# Mutating a nanobody against a RelE/ParE family toxin

This site on a bacterial type II toxin-antitoxin system RelE/ParE family toxin posed a mixed chemical problem. Hydrophobic side chains sat among positively charged arginines on a helical surface, beside a strand with exposed backbone. A binder had to accommodate all three. Nothing was assayed: all structures and binding effects were model predictions.

Target: MSRAYEVEFELSAMKALRRIRRADQQRILRAAHALGDDPRPDGCKKLTGAEGYRVRVGNYRIVYLVEDAVRIVTVTRIGHRREVYDR

Starting nanobody (VHH): QVQLQESGGGLVQAGGSLRLSCAASGSTGNIYFTGWYRQAPGKEREFVAAIYPGGITVYADSVKGRFTISRDNAKNTVYLQMNSLKPEDTAVYYCAVELEDDEGYDYWGQGTQVTVSS

Modelled complex:
């Protein structure tokens, strides 16, 4: 078992995470951690008109950037799906 | 119940490095969040860096690229490697933990002084 990418949160994403119920936080953290093994999993979508990707976790979406050269995934936003629409 | 002991602080010249340690003891099996905070005289305490289960990390913008947080699970110790130190980094550094079973309650260390001279 090896991790291809390191996973970080931006401070704003961490603050959003901490306002969410602990059980949902843990689901989101597991999904974010899995991005370290595969940063473009089945079900991810590239953002329209912006850099980065998103994946769904229950009623939430994780928005993230992938820097392949340095092998870092950065979670930049966590939002409820009604607040983060796919365009 | 968790007790935290910071160490590794001291006086260093600008451009230098220090490594802070936060050793946890007591009921440590359920640590969910370990963070470093700092407080300079006359200022509010501010977030520096944190680590979650699975090794996911967070940094304040002011330290990103210069500081690295890491964890040694065998020693129940979290480290903050501080490189390229600036006088603005001068503060008392505190570690804090949140347990999985005690949402909303933070356990705090006593703090360690870091002084960066120009």
């Amino acid at each position: 078992m090896s991790r291809a990418y390191e996973v970080e949160f931006e401070l704003s994403a961490m603050k959003a995470l901490r306002r969410i119920r602990r059980a949902d936080q843990q689901r989101i953290l597991r999904a974010a951690h899995a991005l370290g093994d595969d940063p473009r999993p089945d079900g991810c979508k590239k953002l329209t008109g912006a850099e980065g990707y998103r994946v769904r976790v229950g009623n939430y979406r994780i928005v993230y950037l992938v820097e392949d050269a340095v092998r870092i995934v950065t979670v930049t936003r966590i939002g409820h799906r009604r607040e983060v629409y796919d365009r | 119940q968790v007790q935290l002991q910071e160490s590794g602080g001291g006086l260093v010249q600008a451009g230098g490095s220090l490594r802070l340690s936060c050793a946890a003891s007591g009921s440590t099996g359920n640590i969910y969040f370990t963070g470093w905070y700092r407080q300079a005289p006359g200022k509010e305490r501010e977030f520096v860096a944190a680590i979650y289960p699975g090794g996911i990390t967070v940094y304040a913008d002011s330290v990103k690229g210069r500081f690295t947080i890491s964890r040694d699970n065998a020693k129940n110790t979290v480290y903050l490697q501080m490189n390229s130190l600036k006088p603005e980094d001068t503060a008392v550094y505190y570690c804090a933990v949140e347990l999985e079973d005690d949402e909303g309650y933070d356990y705090w260390g006593q703090g360690t002084q870091v002084t960066v001279s120009s």

Numbering runs sequentially along each chain rather than by an antibody scheme. All mutations were in the binder, and each variant was compared with its parent, the best design up to then.

## p.Thr57Ile/p.Val58Met

I read p.Thr57Ile/p.Val58Met as a large predicted loss for binding. In the parent's CDR2, Thr57 paired backbone to backbone with target Val7 and Phe9, while Val58 rested against target Phe9, Leu11 and Met14. The variant had no reliable pose, and neither mutation could be blamed individually.

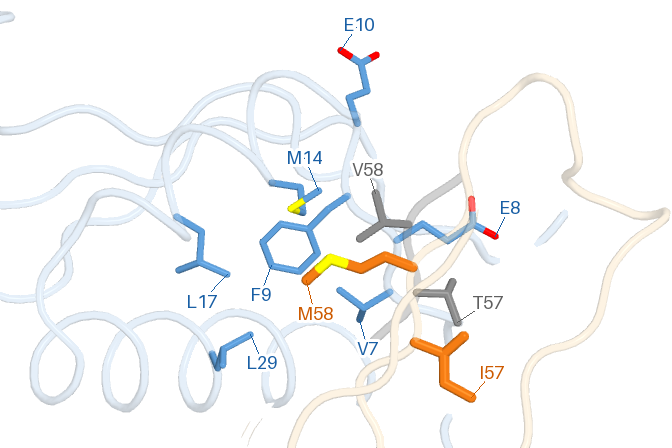
The p.Thr57Ile/p.Val58Met site, with old side chains in gray, new ones in orange and target residues, including Val7, Phe9 and Met14, in blue. Only one of the repeated predictions is pictured each time, with dashes for its possible hydrogen bonds; some don't hold up in repeat predictions, and the text doesn't count them.

## p.Val58Tyr/p.Glu103Phe

The p.Val58Tyr/p.Glu103Phe variant lost much of its predicted affinity. Aromatic rings replaced a compact valine beside target Phe9 and a CDR3 glutamate lying against target Arg22. Crowding or lost charge complementarity could have contributed, but the pose was too uncertain to tell.

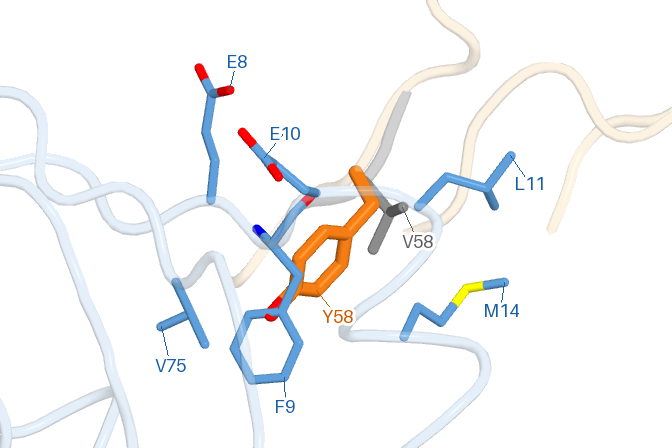
The p.Val58Tyr mutation laid onto the parent's pose, near target Phe9, Leu11 and Met14.

## p.Ile56Met

Grafting p.Ile56Met onto the parent greatly loosened its modelled grip. Ile56 of CDR2 had nestled among target Val7, Phe9, Leu29, Ala32 and His33, bridging strand and helix. No dependable pose remained. Methionine is also hydrophobic, so isoleucine's branched shape probably mattered.

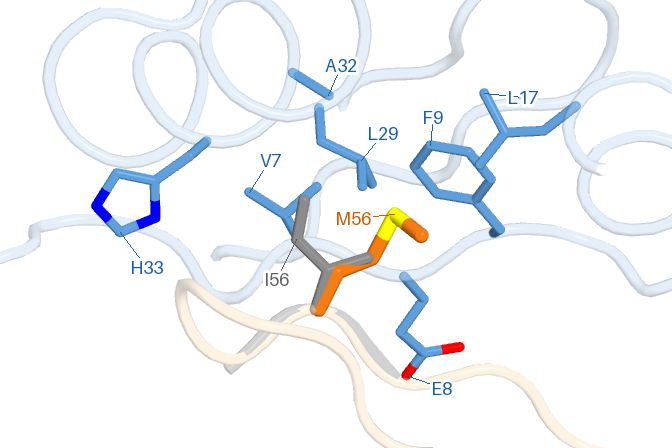
The p.Ile56Met mutation laid onto the parent's pose, among target Val7, Phe9, Leu29, Ala32 and His33.

## p.Phe33Asp/p.Glu103Asn

The p.Phe33Asp/p.Glu103Asn substitutions sharply reduced predicted affinity. Phe33 of CDR1 had lain against target Arg18, and binder Glu103 against target Arg22. The pair removed a ring and relocated a negative charge, but without a trustworthy pose I could not separate these effects.

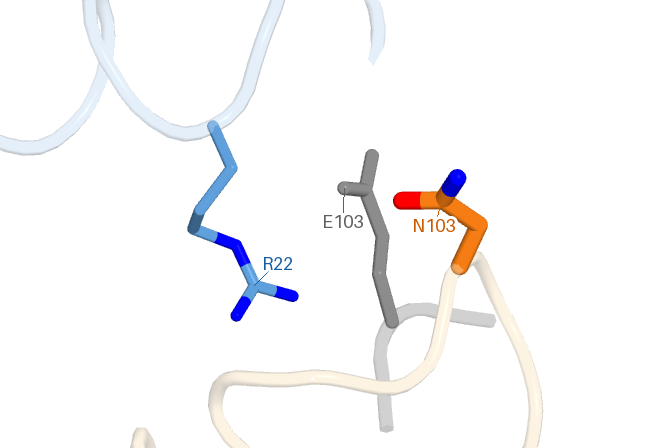
The p.Glu103Asn mutation laid onto the parent's pose, beside target Arg22.

## p.Glu98Gln

Introduced into the binder, p.Glu98Gln compromised computed affinity. Glu98 of CDR3 had formed salt bridges with target Arg18 and Arg22, whereas glutamine managed only a hydrogen bond to Arg22. The two side chains are nearly the same size, which pointed to charge as the missing ingredient.

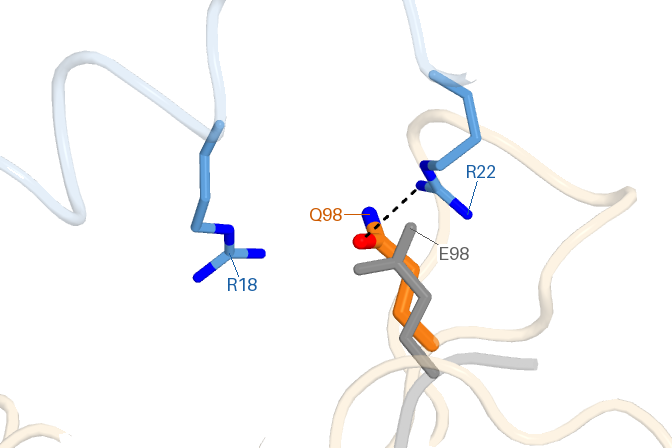
The p.Glu98Gln mutation with target Arg18 and Arg22.

## p.Tyr32Ser/p.Val58Met

To my eye, p.Tyr32Ser/p.Val58Met was a major setback for predicted binding. Tyr32 of CDR1 had touched target Arg22 and Leu29 and hydrogen-bonded to target Gln25. Serine offered a hydroxyl without the ring's reach, while methionine again lengthened binder position 58. The binder could not be placed with confidence, leaving the cause unresolved.

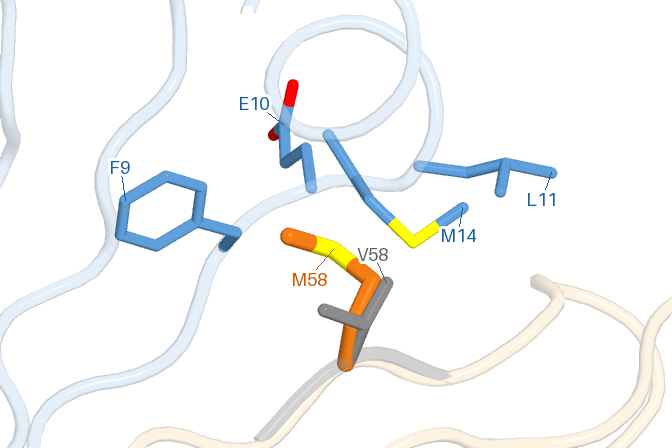
The p.Val58Met mutation laid onto the parent's pose, near target Phe9, Leu11 and Met14.

## p.Glu98Asp/p.Leu99Ile

The p.Glu98Asp/p.Leu99Ile variant suffered a steep drop in modelled affinity, with no credible pose. Aspartate kept the charge but might have been too short to bridge target Arg18 and Arg22. Isoleucine added branching next to the CDR3 backbone where Leu99 had hydrogen-bonded to target Arg22. Either could have mattered.

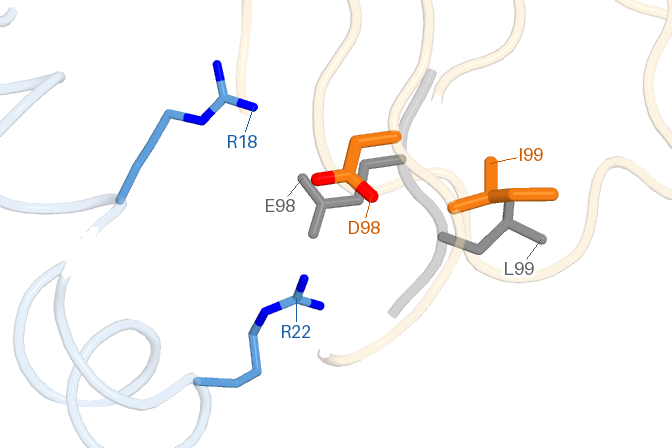
The p.Glu98Asp/p.Leu99Ile mutations with target Arg18 and Arg22.

## p.Tyr32Ser/p.Thr57Met

Adding p.Tyr32Ser/p.Thr57Met to the parent severely weakened its predicted hold. The pair removed the ring beside target Gln25 and Leu29 and altered the residue paired with the target strand. The pose was again unreliable. Both serine variants had fared badly, though each carried a second mutation.

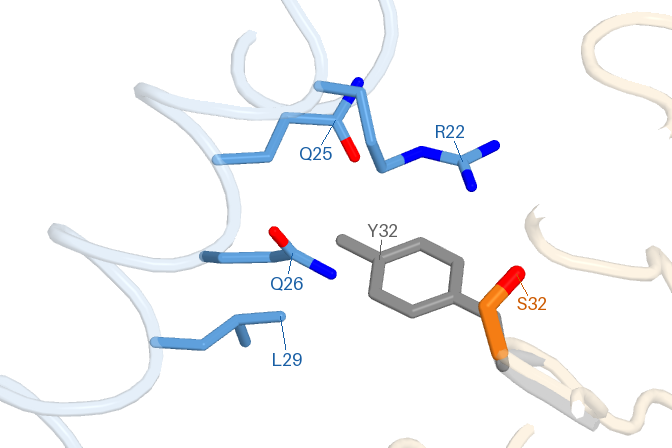
The p.Tyr32Ser mutation laid onto the parent's pose, near target Arg22, Gln25, Gln26 and Leu29.

## p.Leu99Val

The p.Leu99Val substitution greatly reduced expected affinity. The backbone hydrogen bond to target Arg22 survived, so the contacts did not explain the result. Valine, like isoleucine, branches at the beta carbon and might have disfavored the shape CDR3 needed.

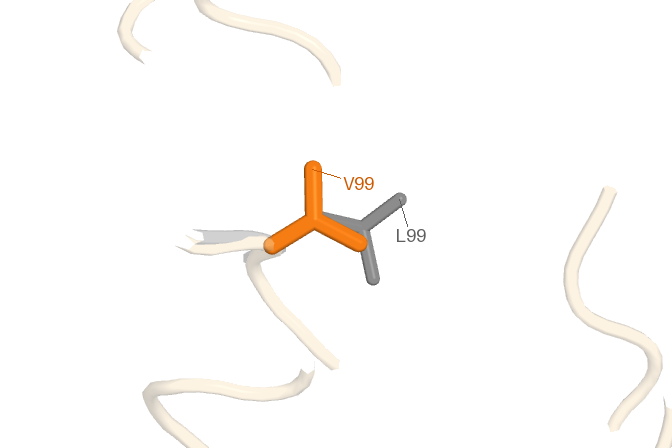
The p.Leu99Val mutation, with no target residue near enough to be drawn.

## p.Phe33Leu

With p.Phe33Leu in the binder, predicted affinity was badly compromised. Leucine only grazed target Arg18, and binder Glu103 lost its contact with target Arg22. An aromatic face can hold an arginine through stacking and cation–π attraction, which leucine presumably could not replace.

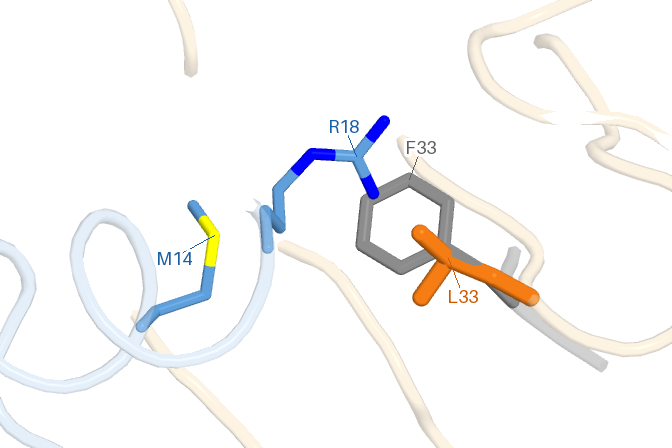
The p.Phe33Leu mutation with target Met14 and Arg18.

## p.Tyr52Phe

I read p.Tyr52Phe as a predicted gain for binding. This CDR2 ring stayed against target Met14, Leu17 and Leu29 and now also met target Arg18. Shedding the hydroxyl plausibly suited these hydrophobic surroundings. Elsewhere, binder Glu103 gained a hydrogen bond to the backbone of target Arg22, and binder Asp106 a salt bridge with target Arg18, while binder Val58 lost touch with target Leu11. This variant became the parent.

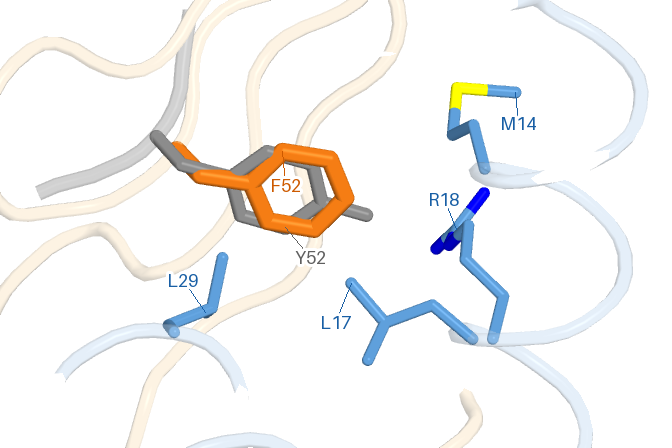
The p.Tyr52Phe mutation with target Met14, Leu17, Arg18 and Leu29.

## p.Val58Ala/p.Asp106Leu

The p.Val58Ala/p.Asp106Leu variant gained computed affinity. Alanine preserved valine's contacts with target Phe9 and Met14, whereas Leu106 in CDR3 gave up the salt bridge and scarcely reached target Arg18. These contacts did not account for the gain. A small residue at binder position 58 might have fitted more easily, but neither mutation was tested alone. Both were carried forward.

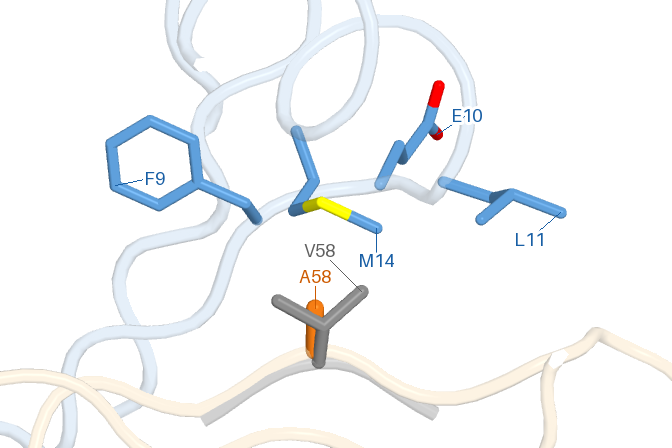
The p.Val58Ala mutation near target Phe9, Leu11 and Met14.

## p.Thr57Met/p.Glu100Asp

Grafting p.Thr57Met/p.Glu100Asp onto the new parent loosened its modelled grip. Met57 kept the backbone pairing with target Phe9 but lost that with target Val7. In CDR3, Asp100 made a salt bridge with target Arg22 in place of Glu100's backbone hydrogen bond. The new ion pair apparently did not offset the lost backbone bonds.

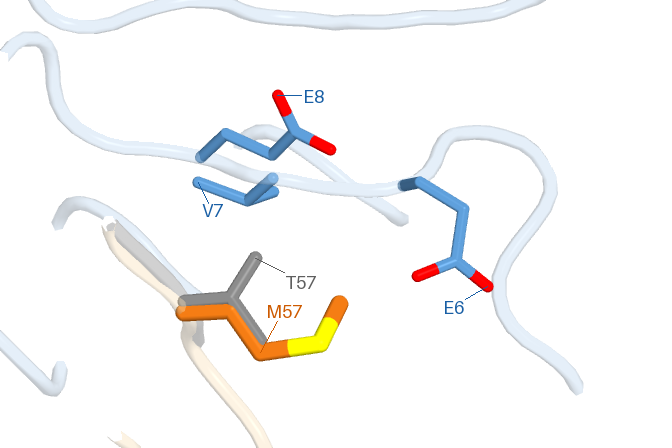
The p.Thr57Met mutation beside target Glu6, Val7 and Glu8.

## p.Glu103Tyr

The p.Glu103Tyr substitution reduced predicted affinity. Tyrosine still lay against target Arg22 but lacked glutamate's hydrogen bond to its backbone. Binder Leu99 also lost its backbone bond to that arginine, suggesting that Glu103 had helped to organize the loop around it.

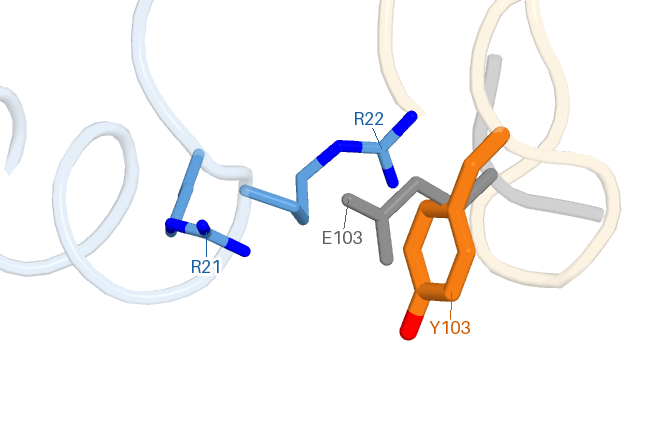
The p.Glu103Tyr mutation with target Arg21 and Arg22.

## p.Phe52Gln

Introduced into the parent, p.Phe52Gln left modelled affinity far lower. Glutamine retained target Met14 but lost Leu17, Arg18 and Leu29, and the pose shifted. Binder Tyr32 left target Arg22 and Gln25, instead leaning on target Arg18 and hydrogen-bonding to the backbone there and at target Met14. The ring at position 52 seemed to anchor the binder's placement.

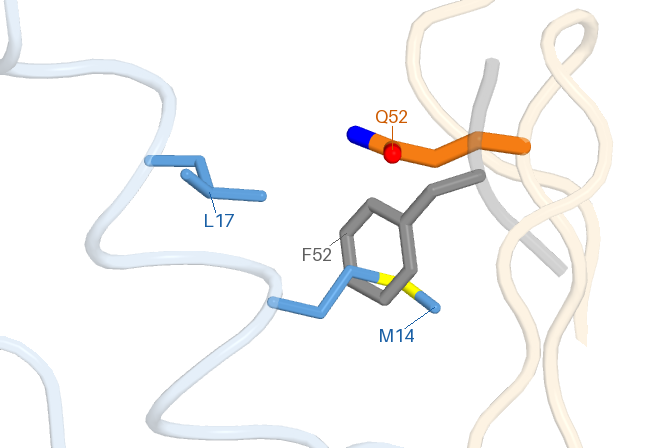
The p.Phe52Gln mutation near target Met14 and Leu17, with the parent laid onto the new pose.

## p.Gly54Tyr

As I saw it, p.Gly54Tyr was a gain for predicted binding. In the parent, this CDR2 glycine merely brushed target His33. Tyrosine settled against target Leu29, Arg30 and His33, probably helping by covering helix surface that glycine could not reach. The mutation was kept.

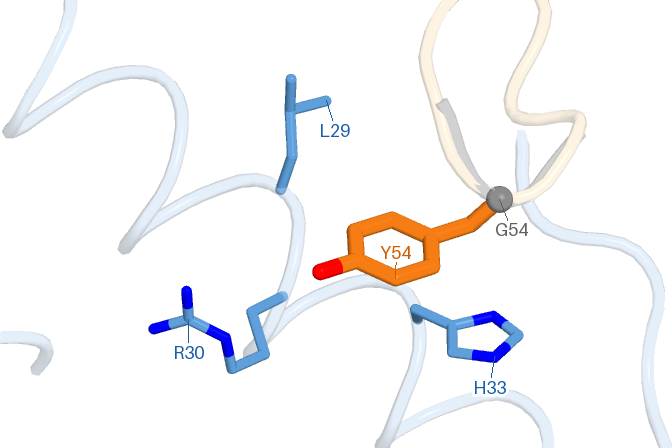
The p.Gly54Tyr mutation with target Leu29, Arg30 and His33.

## p.Tyr32Glu

The p.Tyr32Glu variant lost a great deal of predicted affinity. Binder Tyr32 had spanned target Arg22, Gln25, Gln26 and Leu29, with a hydrogen bond to Gln25. Glutamate touched only Arg22, although binder Pro53 picked up target Leu29. A negative charge near arginine seemed a poor substitute for the broad ring.

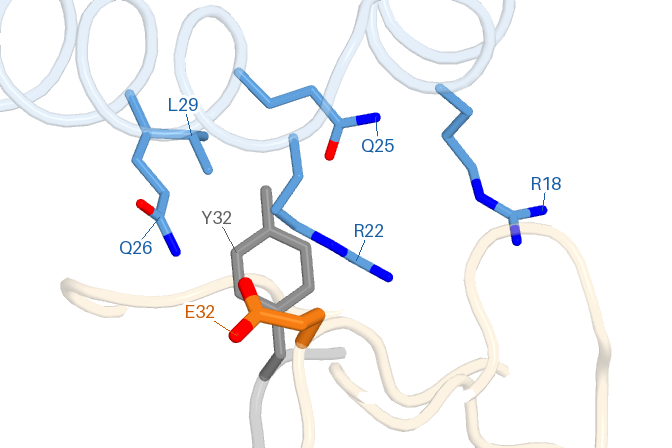
The p.Tyr32Glu mutation near target Arg22, Gln25, Gln26 and Leu29.

## The resulting design

The best design carried p.Tyr52Phe/p.Gly54Tyr/p.Val58Ala/p.Asp106Leu. It was predicted to bind far better than the starting nanobody, with a confidently modelled interface.

Final sequence: QVQLQESGGGLVQAGGSLRLSCAASGSTGNIYFTGWYRQAPGKEREFVAAIFPYGITAYADSVKGRFTISRDNAKNTVYLQMNSLKPEDTAVYYCAVELEDDEGYLYWGQGTQVTVSS

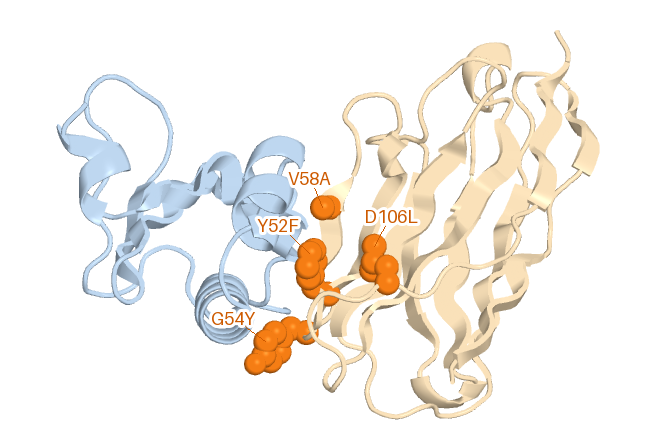
The whole final complex, with the target in pale blue, the binder in pale orange and side chains that differ from the start as orange spheres.

## What this target wants from a binder

On the hydrophobic surface, the predictions favored closely fitted CDR2 side chains: Phe52 against target Met14, Leu17 and Leu29, branched Ile56 between strand and helix, and Tyr54 over target Arg30 and His33. They also favored keeping Thr57 paired with the target strand and position 58 small, though that evidence came only from double mutants. Framework Phe47 lay on target Leu11 and Met14, and framework Lys64 formed a salt bridge with target Glu8, but neither was varied.

Around target Arg18 and Arg22, the predictions favored both rings and charge. Binder Tyr32 and Phe33 supplied the rings, Glu98 bridged the arginines, and Leu99, Glu100 and Glu103 hydrogen-bonded to Arg22.

The changes to avoid, by these predictions, were removing the rings at binder positions 32, 33 or 52, neutralizing Glu98, or replacing Ile56 with methionine, Leu99 with valine or Glu103 with tyrosine. Acidic residues did not appear useful merely for being near an arginine: their placement seemed to count as much as their charge.